Editing a minibinder against L-2,4-diaminobutyric acid acetyltransferase

The target was this enzyme, from Alphaproteobacteria: MPDEATTLSGTDTVPDRSLPAGAADIQIGAPGPEDAAEIHALIAACPPLDTNSLYANLIQCTHFADSCAVARRGGKIVGWISGHRPPGKNDTYFLWQVAVHPDARGKSLPKRMLGDILSRRAQAGVSRLETSITRTNEASWGLFRSVASWLSAPLREELWFDRQRHFGGQHDTEFLVTIGPFAGPKSSG

The starting design was a minibinder of 64 residues: MTKEEKVEEIREKMKEYKKLYRSGELDEYELDDYKIELYAMAYAVSDYDLEKGDELFEKLDKEV

Backbone model:
Amino acid sequence: MPDEATTLSGTDTVPDRSLPAGAADIQIGAPGPEDAAEIHALIAACPPLDTNSLYANLIQCTHFADSCAVARRGGKIVGWISGHRPPGKNDTYFLWQVAVHPDARGKSLPKRMLGDILSRRAQAGVSRLETSITRTNEASWGLFRSVASWLSAPLREELWFDRQRHFGGQHDTEFLVTIGPFAGPKSSG
Amino acid sequence: MTKEEKVEEIREKMKEYKKLYRSGELDEYELDDYKIELYAMAYAVSDYDLEKGDELFEKLDKEV
Repeated sequence: MPDEATTLSGTDTVPDRSLPAGAADIQIGAPGPEDAAEIHALIAACPPLDTNSLYANLIQCTHFADSCAVARRGGKIVGWISGHRPPGKNDTYFLWQVAVHPDARGKSLPKRMLGDILSRRAQAGVSRLETSITRTNEASWGLFRSVASWLSAPLREELWFDRQRHFGGQHDTEFLVTIGPFAGPKSSG
Repeated sequence: MTKEEKVEEIREKMKEYKKLYRSGELDEYELDDYKIELYAMAYAVSDYDLEKGDELFEKLDKEV
């Protein structure tokens, strides 16, 4: 097909299940409890992300391992997504945090980790992604607009946690971002 | 920087990234990360109005 015009707005063909050459040096999968201390350190090295207690990271790496992801390069953790299936929302995945080591930028790790999570059996039936973003967090708005384009799904937002009512004036209002409906992960078979 | 200067910065970056991608100097993962940066810039220059940011991004994407 001769039209090689590249658009940035959701029409680029992503290679199928084959990894490009650069992607082969990064492995993505579920965390285990031995990963939590390194994850905790990664988050601390990624301002302005809020840190969690190490114990919270341990719970994420055990009880929620199937809904979280790590990206590794040479045994070192360079990417992290935490998230879960909200109780009572059988079609929804909620993404809490995404962290990427500065040395691993330029490799599309947030989308690659999210794709891995959404392809798992534990995420069968997911057709909506939720996350929470403050109005001025431009990097997150850019990321999740790009995710919506990648999933070919609408993005909607609504006020969720109000600065005064819920945060007592100590944190900016959080908007609930919903992306979906989208087609569930394709299974091989 | 003025709003107009910020818009021109987005246009020039988009032009540069598309050129590098077409020449094989960027792979699709690198281009994807730059696309995220460009969306973020478009939203910021549009005062975080999602519709205006999308319209700006799409307009520039068609131009270059």

Let me begin with the site. The binder laid its second helix across the target's loop from G106 to S108, the neighboring K111 and R112, and the helical face from E138 to S146. The binder's following loop reached R135 and T136, while all three of its helices touched the target's N-terminal stretch. Throughout, residues numbered above 100 are the target's, and lower numbers are the binder's unless I say otherwise.

Every structure and every change in binding here was computed, not measured. Each mutant carried one edit and was compared with the best design so far, which I call the baseline.

1. For D32L, the predicted effect on binding was strongly unfavorable. D32, on the second helix, had packed against S108 and K111, with a hydrogen bond to the first and a salt bridge to the second. Leucine is similar in size but can form neither interaction, which probably explained the cost. The mutant could not be placed reliably on the target, and the starting design remained the baseline.

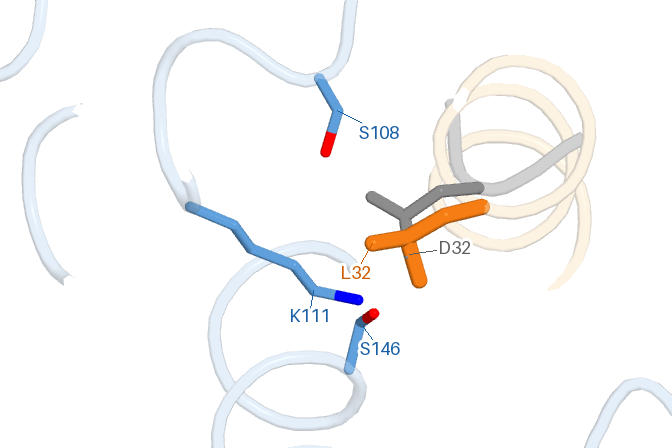
D32L overlaid on the earlier pose near target S108, K111 and S146, with the old side chain gray, the new one orange and target residues blue. Here and below, any dashes link polar atoms that lie close in one sampled model; a bond that most other predictions lack is treated as absent in the text.

2. Next came E30H, and modelled binding dropped sharply. E30, near the start of the second helix, had only grazed G106, yet the mutant had no dependable docking arrangement. So faint a contact did not explain the result, although losing a negative charge near the target's basic loop may have mattered. E30 stayed.

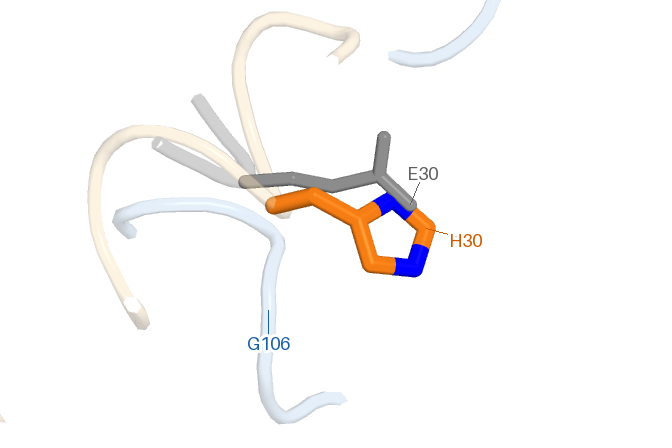
E30H overlaid on the earlier pose, beside target G106.

3. Built into the baseline, D32N loosened predicted binding and was set aside. The mutant's position on the target was uncertain, so its contacts could not be read. Asparagine keeps aspartate's shape and can still form hydrogen bonds, but has no charge to pair with K111. Taken with the larger loss for leucine, this suggested that both polarity and charge counted here.

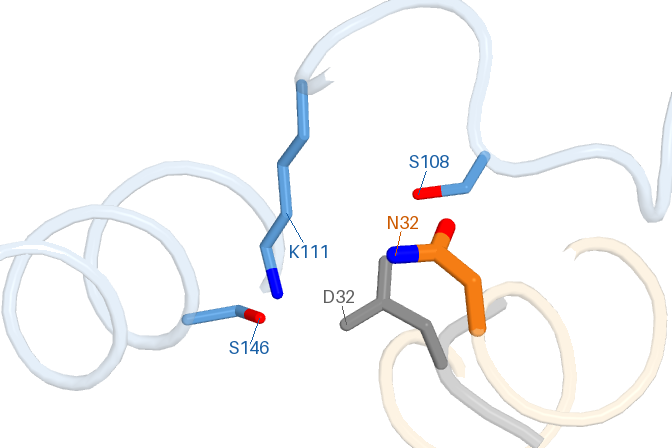
D32N overlaid on the earlier pose, with target S108, K111 and S146.

4. For K35Q, the computed effect on binding was favorable. K35, on the second helix, had rested against the target's L8 and hydrogen-bonded to its backbone, whereas glutamine merely brushed S146. The binder shifted, and M14, K18 and Y21 let go of the target's N-terminal stretch. Meanwhile E30 gained a salt bridge to K107, and Y48 met W141. The benefit probably came from this repositioning more than from any contact of the glutamine itself. K35Q was carried forward.

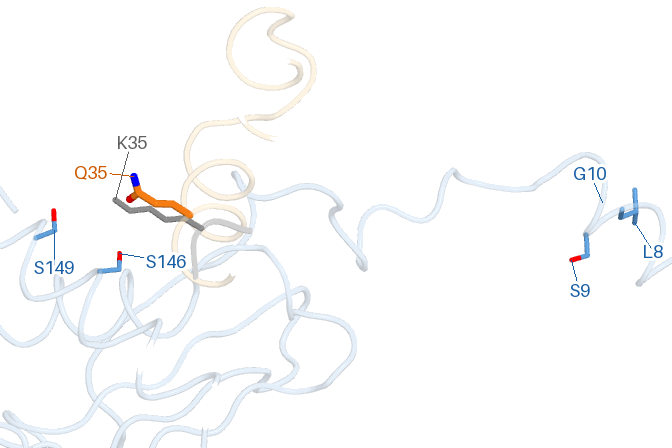
K35Q with target L8, S9, G10, S146 and S149.

5. Y43M was tried next, and binding fell in the model. Y43, late in the second helix, had lain against W141 and R145 and hydrogen-bonded to the arginine. Methionine, lacking the ring and hydroxyl, kept only W141. As the pose moved, Y29 and D33 gained contacts with the target's loop, but E30 lost its salt bridge. The losses apparently outweighed the gains, and tyrosine was retained.

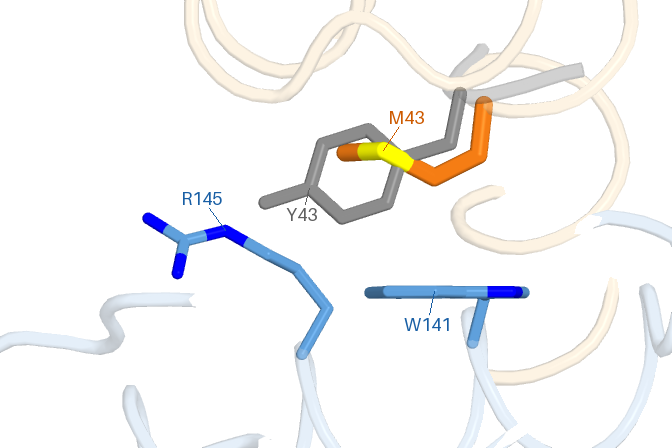
Y43M with target W141 and R145.

6. Introduced into the baseline, Y48H tightened predicted binding. In the loop after the second helix, Y48 had touched R135 and W141. Histidine nestled against R135, T136 and E138, hydrogen-bonding to E138 and, through its own backbone, to R135. The binder also shifted, so that Y43 left R145, packed against E138, and formed hydrogen bonds to W141 and the R135 backbone. The smaller polar ring seemed to suit this charged corner, though the rearrangement may have contributed. Y48H joined K35Q in the baseline.

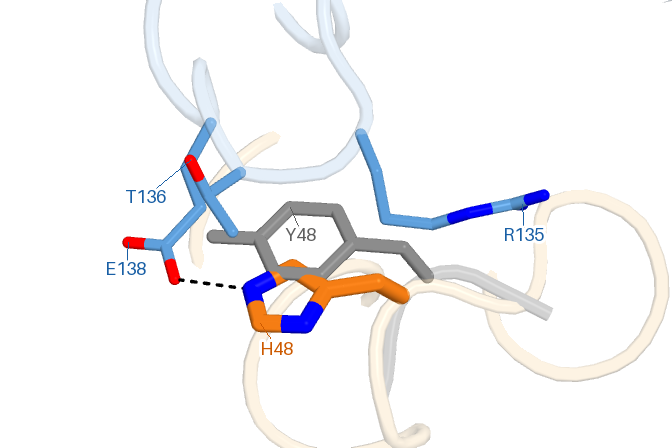
Y48H with target R135, T136 and E138, the old binder overlaid on the new pose.

7. For Y34V, the predicted effect on binding was essentially nil. Neither residue made a lasting contact with the target from this spot on the second helix. That probably explained why losing a large ring mattered so little, even though the pose moved. The edit was not kept.

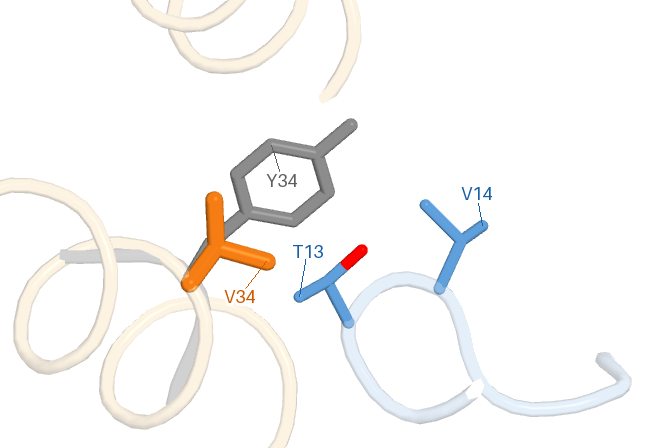
Y34V with target T13 and V14.

8. Then came Y29D, and computed binding declined. At the start of the second helix, Y29 had lain across K107, S108 and R112. Aspartate kept the first two but no longer reached R112. D33 gained a hydrogen bond to the G106 backbone, while E30 lost its bridge to K107. You might expect an acid to suit such basic neighbors, but the ring's reach and surface appeared to be worth more. Y29 stayed.

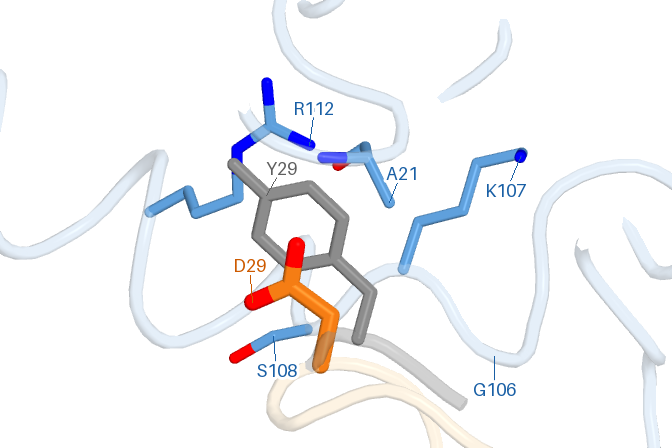
Y29D with target A21, G106, K107, S108 and R112, the old binder overlaid on the new pose.

9. Placed in the baseline, H48S greatly weakened predicted binding. Serine preserved the hydrogen bonds to R135 and E138 and even added one to the R135 backbone, but it lost histidine's packing against T136 and E138. Y43 returned to R145, giving up its hydrogen bonds to R135 and W141, and Y39 left S146. Hydrogen bonding alone seemed insufficient here without enough bulk to fill the corner. Histidine was retained.

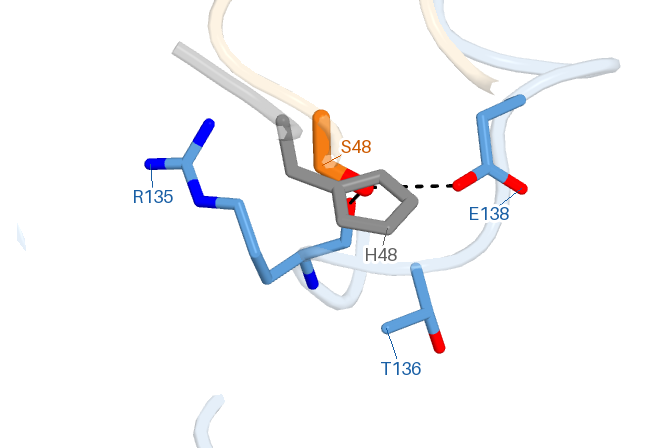
H48S with target R135, T136 and E138.

10. For Y29F, the modelled effect on binding was neutral. Despite a shift in pose, phenylalanine covered K107, S108 and R112, as tyrosine had. Set beside the aspartate mutant, this suggested that the ring did the work and the hydroxyl was dispensable. The baseline did not change.

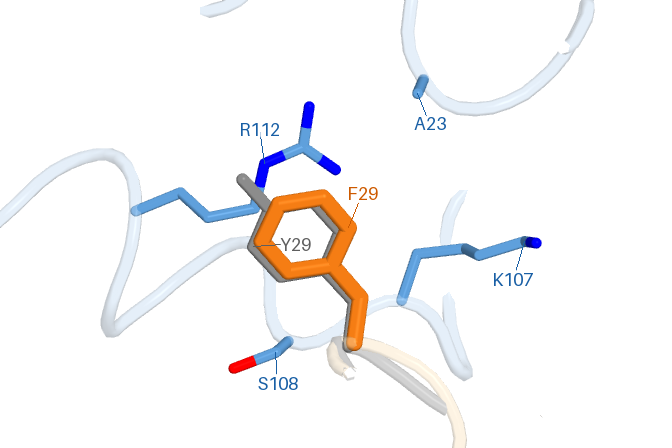
Y29F with target A23, K107, S108 and R112.

11. E30S followed, and binding dropped according to the model. In this baseline E30 packed against K107 and formed a salt bridge with it, whereas the short, neutral serine only skimmed G106. A new hydrogen bond from D33 to the G106 backbone apparently could not make up for the missing charge pair. Glutamate stayed.

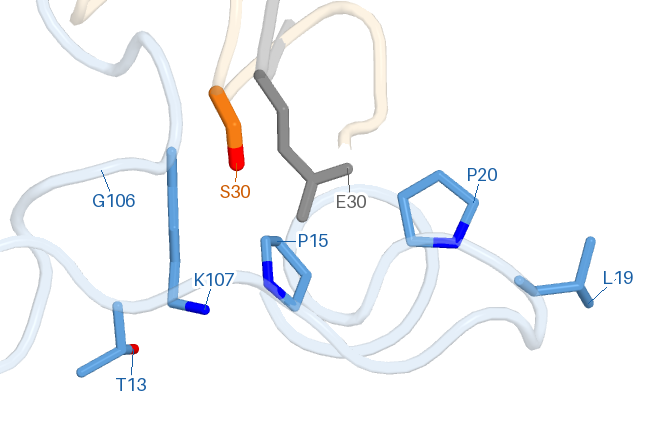
E30S with target G106 and K107, along with target T13, P15, L19 and P20.

12. Engineered into the baseline, Y43V loosened predicted binding severely. Tyrosine had packed against E138 and W141 and hydrogen-bonded to W141 and the R135 backbone, while valine made no persistent contact. In the shifted pose Y39 traded S146 for W141, and E30 lost its salt bridge. As with methionine, the likely lesson was that this position needed a long aromatic side chain with a polar tip. The edit was dropped.

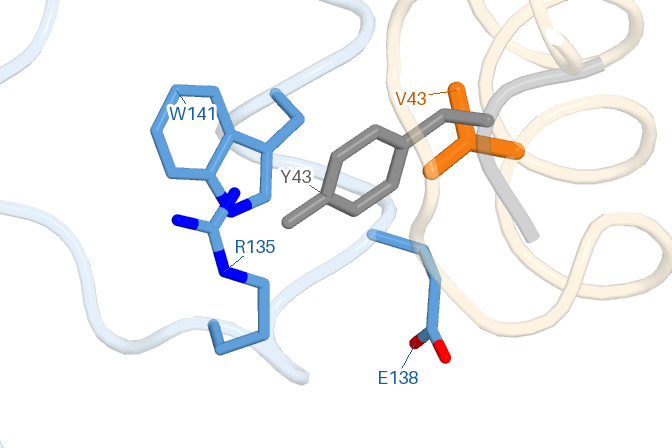
Y43V with target R135, E138 and W141.

13. For H48Q, the computed effect on binding was negligible. Glutamine retained the packing against R135 and T136 and the hydrogen bond to E138, though not histidine's other contacts. Elsewhere, D27 and Y29 reached the target's P20 and A23, respectively. A medium-sized polar residue seemed to be what fitted here, since both the larger tyrosine and the smaller serine had fared worse. H48 remained in the baseline.

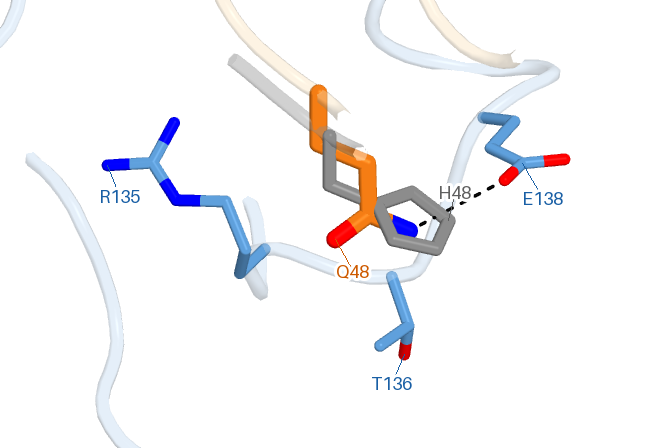
H48Q with target R135, T136 and E138.

14. L50Y was tried, and modelled binding rose. L50, early in the third helix, had touched only W141. Tyrosine kept that contact and extended to R145 and L155. With the accompanying shift, E58 gained a salt bridge to R145, while H48 slipped off T136. The broad ring plausibly covered more of the surface formed by the tryptophan, the leucine and the arginine's long side chain. L50Y was carried forward.

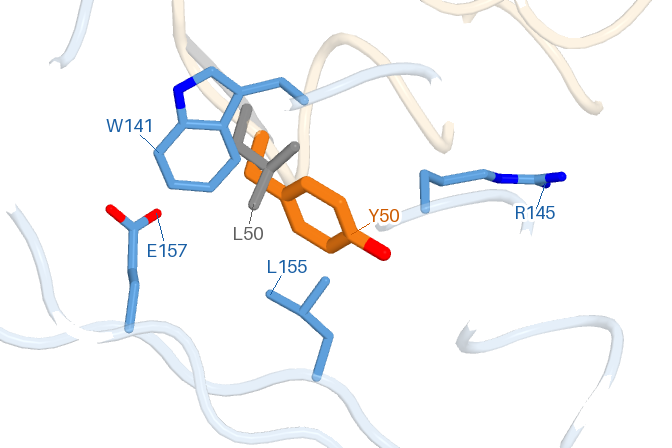
L50Y with target W141, R145, L155 and E157.

15. Built into that baseline, Y21L left predicted binding about the same. Y21, on the first helix, no longer had a stable contact with the target, and leucine made none either. H48 regained T136 and D54 packed against R145, while A40 lost E138, changes that apparently balanced out. The edit was not adopted.

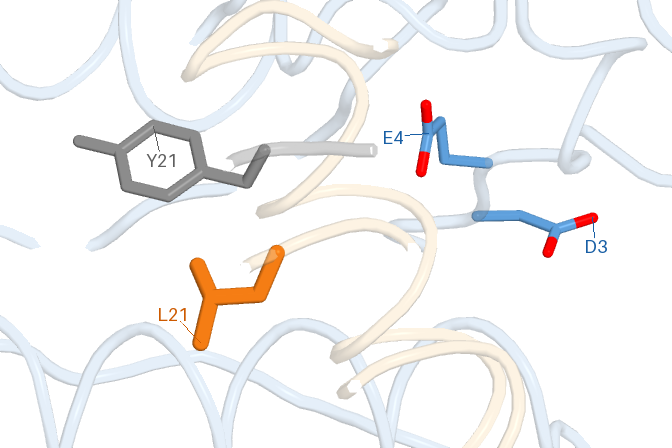
Y21L with target D3 and E4.

16. For D33Q, the predicted effect on binding was very unfavorable. D33, on the second helix, had sat against G106 and hydrogen-bonded to the S108 backbone. A short carboxylate is well suited to accepting a bond from a loop's backbone, and the longer, neutral glutamine may have spoiled that fit. No trustworthy pose emerged to confirm this, and D33 stayed.

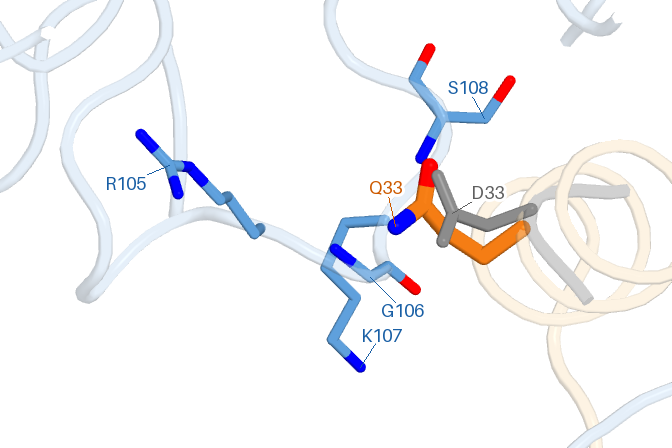
D33Q overlaid on the earlier pose, with target R105, G106, K107 and S108.

The best design overall was therefore mutant 14, carrying K35Q, Y48H and L50Y. It was predicted to bind far better than the start, and its interface was modelled with confidence.

Its sequence was: MTKEEKVEEIREKMKEYKKLYRSGELDEYELDDYQIELYAMAYAVSDHDYEKGDELFEKLDKEV

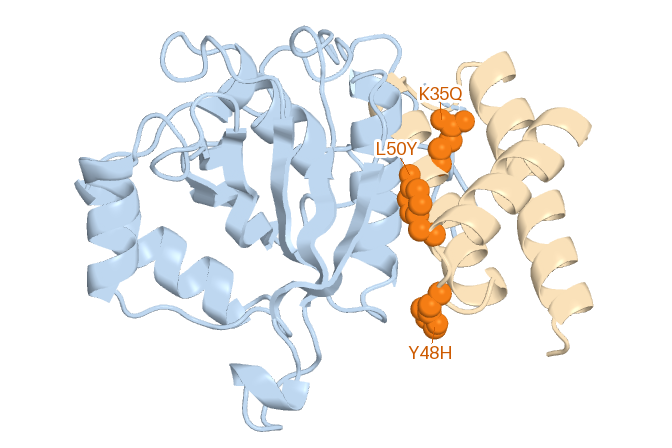
The final complex, with the target pale blue, the binder pale orange and the side chains changed by K35Q, Y48H and L50Y as orange spheres.

So what did this target want from a binder? Along its basic stretch from G106 to R112, the predictions favored a cluster of acids: E30 for K107, D32 for S108 and K111, and D33 for the loop backbone. Beside them they favored an aromatic ring at position 29, either tyrosine or phenylalanine. At position 35 they preferred glutamine to lysine, even at the cost of contacts with the target's N-terminal stretch.

Around R135, E138 and W141, they favored tyrosine at 43 and a medium-sized polar residue, histidine or glutamine, at 48. Tyrosine at 50 then spanned W141, R145 and L155. I36 and Y39 covered the target's helix, and D54 and E58 paired with R145, although none of these was tested by an edit. Positions 21 and 34 tolerated the replacements tried.

The changes to avoid, by these predictions, were removing the charge at 30, 32 or 33, giving up the ring at 29 or 43, and shrinking 48 to serine.